The target is a bacterial six-bladed beta-propeller: MASVHLIAWAFMLLWMGAADRVLASAWTVQLTLMRDTIEDAMIMPSALFIDQEREQYYVVDSGKNRLLSFNRQGALLNVFNAGGALKTPFDMVRTEDGMIWVVEKGRNSLTSIDLLGKKTTPHTLRSREGAVYPHRLETDGEQLFVQDSASGDIIVYDSGLREQQRFVCTECSQGFFDFKVASGKIWALDWLGKSVYVLAMSGTVEMTIRLGDEVTYPVSLALGPGGYLFVLDRHSRQVVVFDPDGAFKYRLLQQGIATGQLYYPVEILFDPWDGMCIVDEGNARVEVYQQ

The starting minibinder is: MKRKIRLLKYRFDVKILQVKQKIGEKNVDGKELLLELEKFVEKEAEKELKKEDKEELKKELKNEIESLLNFERYQEIKEKIS

Here is the predicted structure of the unmutated complex.
Amino acid sequence: MASVHLIAWAFMLLWMGAADRVLASAWTVQLTLMRDTIEDAMIMPSALFIDQEREQYYVVDSGKNRLLSFNRQGALLNVFNAGGALKTPFDMVRTEDGMIWVVEKGRNSLTSIDLLGKKTTPHTLRSREGAVYPHRLETDGEQLFVQDSASGDIIVYDSGLREQQRFVCTECSQGFFDFKVASGKIWALDWLGKSVYVLAMSGTVEMTIRLGDEVTYPVSLALGPGGYLFVLDRHSRQVVVFDPDGAFKYRLLQQGIATGQLYYPVEILFDPWDGMCIVDEGNARVEVYQQ
Amino acid sequence: MKRKIRLLKYRFDVKILQVKQKIGEKNVDGKELLLELEKFVEKEAEKELKKEDKEELKKELKNEIESLLNFERYQEIKEKIS
Repeated sequence: MASVHLIAWAFMLLWMGAADRVLASAWTVQLTLMRDTIEDAMIMPSALFIDQEREQYYVVDSGKNRLLSFNRQGALLNVFNAGGALKTPFDMVRTEDGMIWVVEKGRNSLTSIDLLGKKTTPHTLRSREGAVYPHRLETDGEQLFVQDSASGDIIVYDSGLREQQRFVCTECSQGFFDFKVASGKIWALDWLGKSVYVLAMSGTVEMTIRLGDEVTYPVSLALGPGGYLFVLDRHSRQVVVFDPDGAFKYRLLQQGIATGQLYYPVEILFDPWDGMCIVDEGNARVEVYQQ
Repeated sequence: MKRKIRLLKYRFDVKILQVKQKIGEKNVDGKELLLELEKFVEKEAEKELKKEDKEELKKELKNEIESLLNFERYQEIKEKIS
């Protein structure tokens, strides 16, 4: 039994090039963000925001309607639930002015949280085309990039929630689903079309990466070291890696509940310390991997 | 054209999240919640689309539901229904 599994892994490694094997086999868990008791366990962690200035990880625990903050060593700092008022928070950012912005799917809102003023305000987003149904949220520090489920577009708002720009995917199957703002560009995922579009801030598609049969359910993506594209596959419970030219290179991780294994993961990010961060919904944790 | 499908997916995502929250509560009947989700999927698909589009949407939404649900909890609830 164990010998067969070891032989299978050995064959998989032999099919990769030497440099690819080093990159694939080197990622190990260095930090786990989780709660210590079953009573306090997260139910449905849905998102991670990395606050580089404060060196903190913020985790959205959708299932318990709360936000958690952890320091860089993984110690819990705060739990925030707005006096019990949050309704299915899904994603969040903190802008440079210190304001926290939360997508609340239970309200269909983008909600601002002023921690100093102790004020939580839900906002119904509008666009030139009507009501906005936010899903994923990003920031460049000042602006808010909102993936709109209704249009399938990414809409950019200033801090006063005035629409500044819109990114449209005319060739997407269902529009954009997950995205990252990195290296002055937008890396946007069409999960059903199994494609990633690299957009200039002008809205021009500079590159299209076809993920193809390498993925089953690409749920999230991140731009990693060397410009490699890391695509998180929720169904195969792996990370599928593509080089900067869009060619498939290798796979990482495996299904399971043990440390470093994945169970229905939902988001992947890189932190500014070269950590690969995965929000692992099914295992109720966030894991940070290092090479 | 695709807007209706995207809005249905959004409503399903919200419903799935709400069902998952309730499944985590110890005083809630998981079988009733799964039946509620199944009825919601059938009702929304049949009211919004043509027959051919409904079948394609149901297939896509079934995959989405399976991919979004906590697999361990979903299997536990399925076993209790059996």

Every structure and binding outcome described here is computed rather than measured.

## Trial 1

The binder's Arg6 lies against target residues Ser149 to Gly152 and Gln174, hydrogen-bonding to the backbone of Ala150 and Ser151, while its Leu7 touches the target's Tyr133 and Ala150. What does R6D+L7Y do?

The result is expected to be a much weaker binder, with no reliable placement on the target. Aspartate probably cannot replace arginine's long reach and hydrogen-bond donors, though the tyrosine may also matter. The starting design remains the incumbent, the best so far.

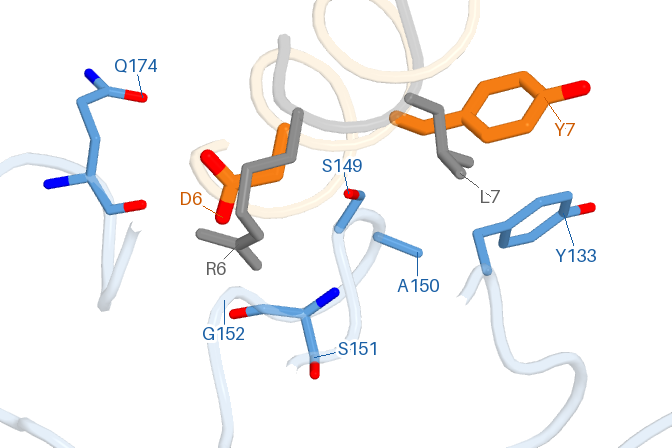
R6D+L7Y near the target's Tyr133, Ala150 and Ser151, with old side chains gray, new ones orange and target residues blue. Each close-up shows one of several predicted models, with close polar atoms joined by dashes; only those that persist from model to model count as bonds in the text.

## Trial 2

The binder's Arg3 touches the target's Ala150, while Leu68 and Glu72, on its third helix, make no lasting contact. How does R3N+L68K+E72R fare?

A weaker binder is expected. No dependable bound structure emerges, so the responsible replacement cannot be identified.

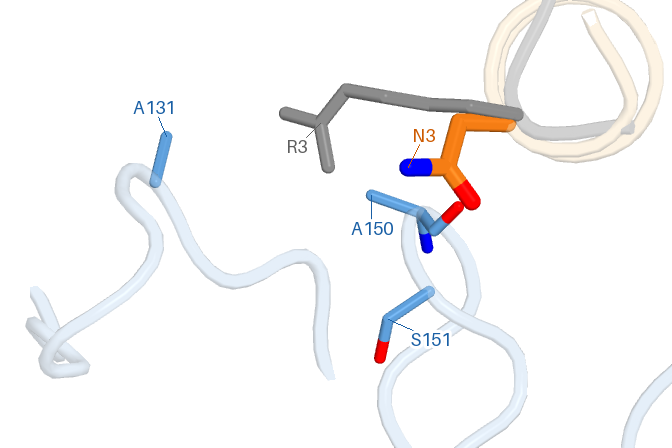
R3N near the target's Ala131, Ala150 and Ser151.

## Trial 3

What if R6H alone replaces the arginine that bonds to the target's Ala150 and Ser151?

This is expected to be a much weaker binder, again without a reliable placement. Histidine can donate hydrogen bonds, but is probably too short to reach that stretch of backbone.

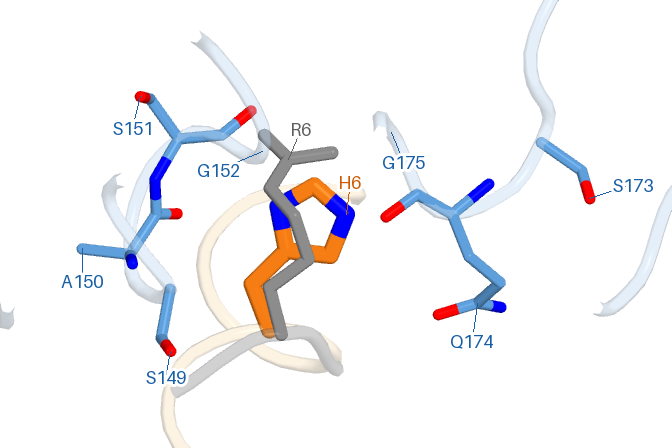
R6H beside the target's Ser149 to Gly152 and Gln174.

## Trial 4

Val14, on the binder's first helix, rests against the target's Lys105. What follows from V14F?

Binding is expected to stay about the same, so valine remains. Phenylalanine keeps that contact and reaches the target's Thr88 and Gly106, but these polar loop residues may offer an aromatic ring little reward.

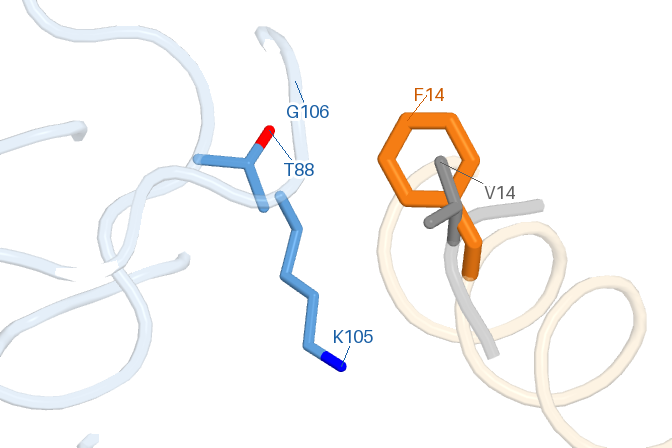
V14F beside the target's Thr88, Lys105 and Gly106.

## Trial 5

Gly24, further along the same helix, has no steady partner on the target. How does G24A compare?

It is expected to be a stronger binder and becomes the incumbent. Ala24 meets the target's Ile43 and the binder shifts, its Lys9 gaining a hydrogen bond to the target's Tyr217 and its Glu56 a salt bridge to the target's Lys194. The added methyl group plausibly supplies hydrophobic contact while steadying the helix.

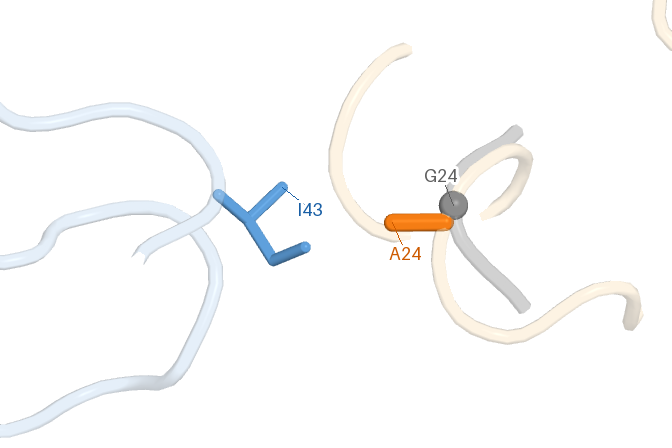
G24A beside the target's Ile43.

## Trial 6

The binder's Ile5 touches the target's Gln174, whereas Lys31, on its second helix, has no lasting contact. What comes of I5M+K31Y?

The design is expected to bind about as well as the incumbent, which stays. Met5 still touches Gln174 and Tyr31 finds no partner, so both seem to play the same roles as before.

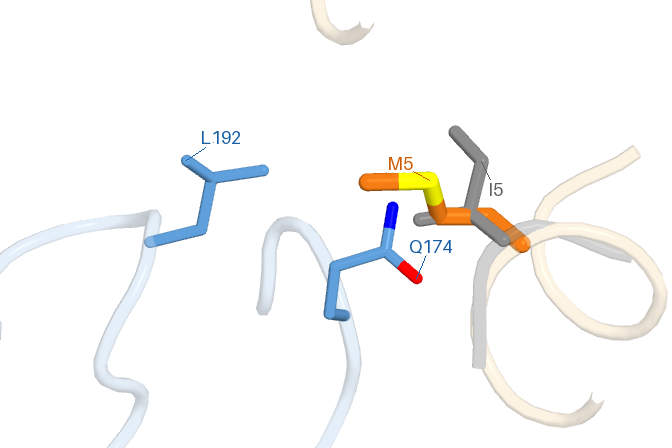
I5M near the target's Gln174 and Leu192.

## Trial 7

The binder's Val14 touches the target's Lys105. Its Glu64 lies against the target's Tyr217, forms a salt bridge with Arg234 and hydrogen-bonds to His235. Where does V14W+E64G lead?

It leads to what is expected to be a weaker binder. Trp14 meets the same residues as the tolerated phenylalanine, while Gly64 loses glutamate's contacts. That loss is the likelier cause, although tryptophan's bulk cannot be ruled out.

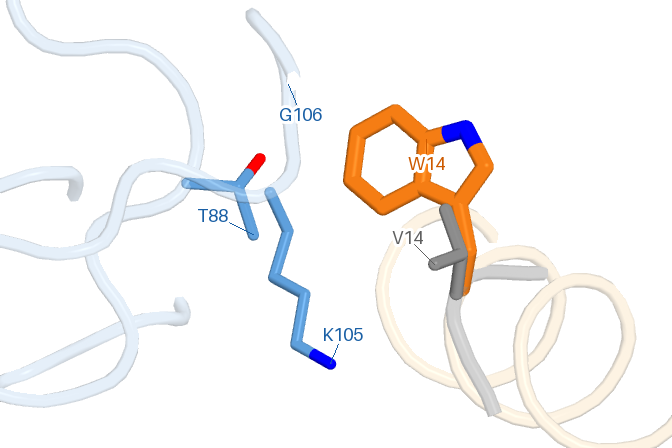
V14W beside the target's Thr88, Lys105 and Gly106.

## Trial 8

The binder's Arg3 now hydrogen-bonds to the target's Ala150 backbone. Its Leu17 sits on the target's Met44, Thr88 and Lys105, and its Glu60 touches the target's Trp191 and hydrogen-bonds to His235. What does R3K+L17W+E60D bring?

The variant is expected to be a weaker binder. Lys3 and Asp60 still touch the target but lose those hydrogen bonds, perhaps through shorter reach, and Trp17 trades the target's Lys105 for Phe90. Any of these changes could contribute.

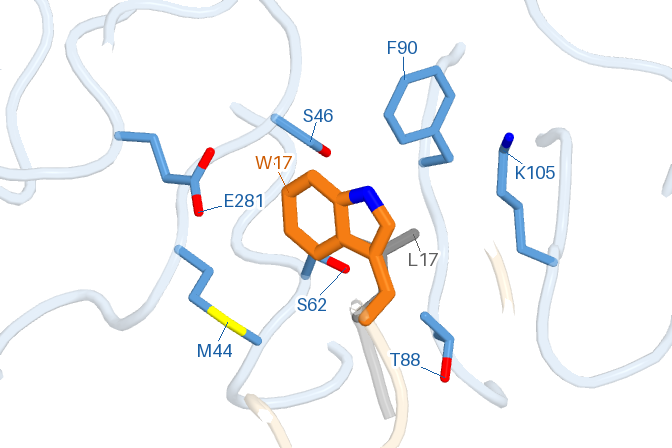
L17W among the target's Met44, Thr88, Phe90 and Lys105.

## Trial 9

Lys50, on the binder's second helix, does not steadily engage the target. Does K50L matter?

Expected binding is essentially unchanged, and lysine stays. Leucine finds no partner either, which probably explains the indifference.

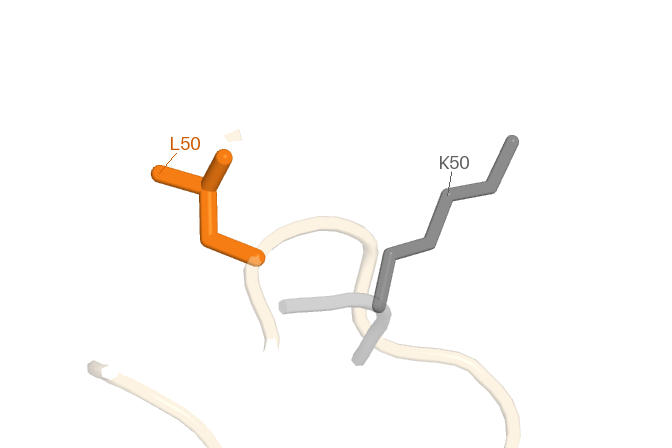
K50L, with the old binder laid onto the new pose and no target residue close enough to draw.

## Trial 10

The binder's Arg6 still bonds to the target's Ala150 and Ser151, while its Tyr74 grazes the target's Gly282 and Asn283. How does R6I+Y74F turn out?

A weaker binder is the expected result. Phe74 settles against the target's Asn283 and Ala284. Ile6 touches the target's Ser149 and Gln174, but its side chain cannot hydrogen-bond. Together with the earlier replacements at position 6, this suggests that arginine's bonds to the backbone matter.

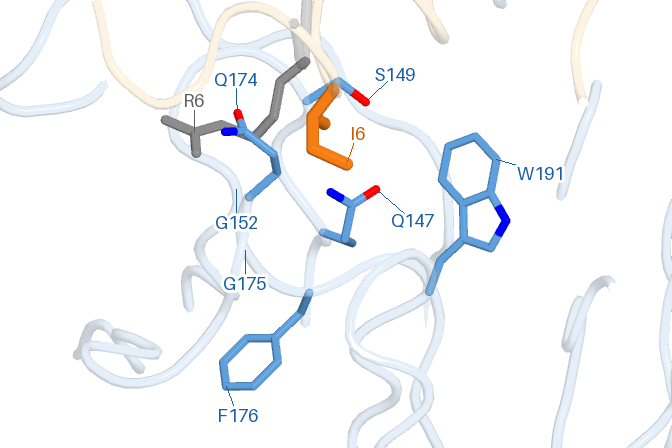
R6I near the target's Ser149, Gly152 and Gln174.

## Trial 11

The binder's Arg3 and Glu60 hydrogen-bond to the target's Ala150 and His235 respectively, and its Ser67 touches the target's Tyr264. What is the effect of R3Y+E60K+S67A?

This combination is expected to be a weaker binder. Tyr3, Lys60 and Ala67 rest on the target's Ala150, Trp191 and Tyr264 respectively, but those hydrogen bonds are gone. Their loss, or the charge reversal at position 60, may be responsible.

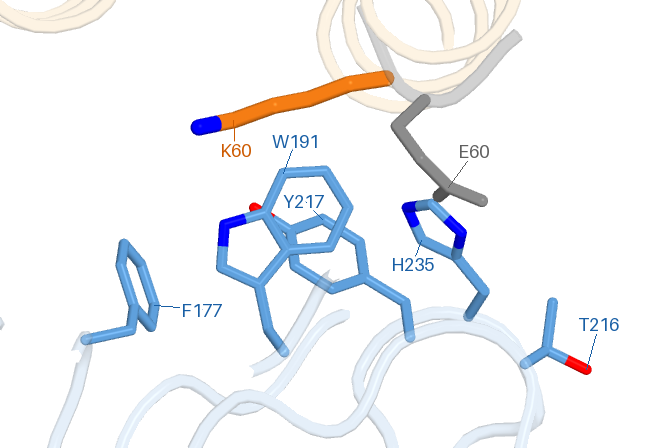
E60K near the target's Trp191, Tyr217 and His235.

## Trial 12

Gln18, on the binder's first helix, only brushes the target's Gly106. What happens with Q18M?

Similar binding is expected, and the incumbent stands. Methionine makes the same glancing contact, probably burying too little surface to matter.

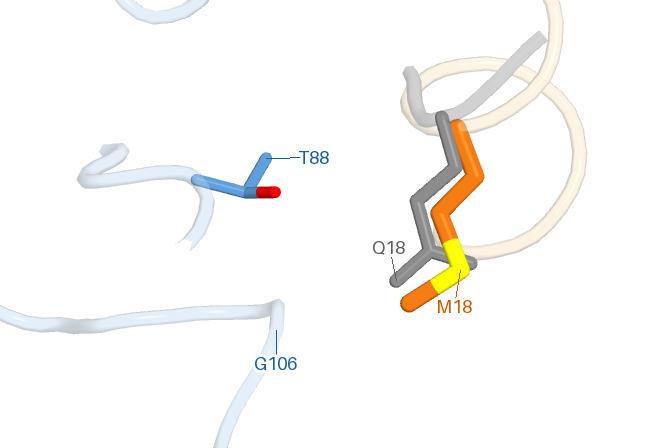
Q18M near the target's Thr88 and Gly106.

## Trial 13

Neither Lys31 nor Lys39, on the binder's second helix, holds on to the target. How does K31Y+K39E perform?

Expected to be a stronger binder, it becomes the incumbent. Neither new residue engages the target. Elsewhere, the binder's Asn63 gains a hydrogen bond to the target's Tyr264 while other contacts disappear, so the interface offers no clear explanation. The neutral trial containing K31Y hints at a role for K39E, but that replacement is never tested alone.

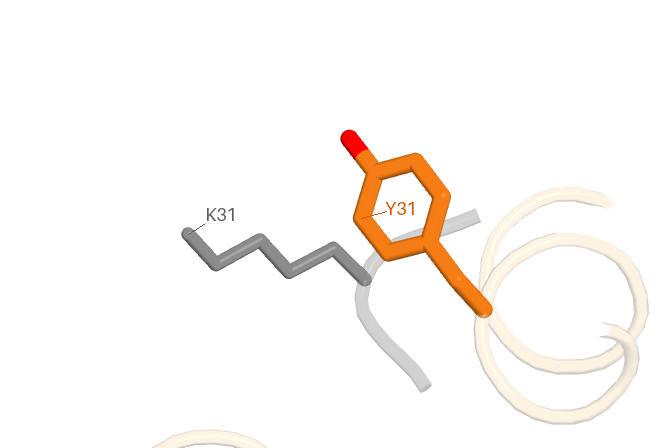
K31Y, with no target residue close enough to draw.

## Trial 14

The binder's Leu17 lies on the target's Met44, Thr88 and Lys105, while its Glu32 and Lys78 have no steady partners. What does L17M+E32D+K78G yield?

It is expected to be a stronger binder and takes over as incumbent. Met17 keeps leucine's contacts and adds the target's Phe90, while Asp32 and Gly78 stay unengaged. Flexible methionine may fit better than tryptophan, which reaches Phe90 but loses Lys105, though neither replacement is isolated.

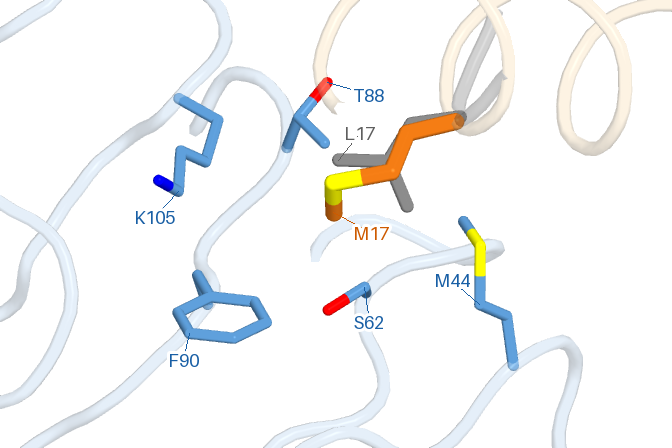
L17M among the target's Met44, Thr88, Phe90 and Lys105.

## What the target wants

The best design carries L17M+G24A+K31Y+E32D+K39E+K78G and is expected to be a much stronger binder than the starting one: MKRKIRLLKYRFDVKIMQVKQKIAEKNVDGYDLLLELEEFVEKEAEKELKKEDKEELKKELKNEIESLLNFERYQEIGEKIS

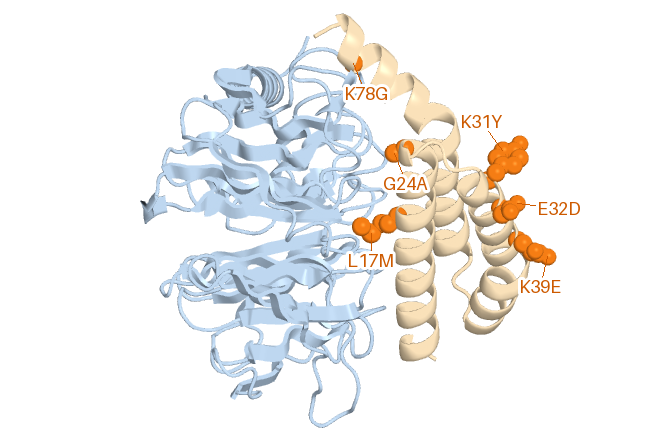
The final complex, with the target pale blue, the binder pale orange and side chains that differ from the start as orange spheres.

The predictions favor an interface carried by the binder's first and third helices. On the first, the clearest preferences are arginine at 6, bonding to the target's Ala150 and Ser151 backbone, and alanine over glycine at 24, against the target's Ile43. Methionine at 17 and arginine at 3 have support only from combined replacements. The binder's Tyr10, Lys20 and Gln21 make modelled polar contacts with the target's Asn108, Glu281 and Asn65 respectively, but are never varied.

On the third helix, the predictions tentatively favor glutamates at 60 and 64, facing the target's His235 and Arg234. They argue against replacing Arg6 or giving up side chains that form hydrogen bonds and salt bridges, and show no clear benefit from extra hydrophobic surface at 14, 18 or 50.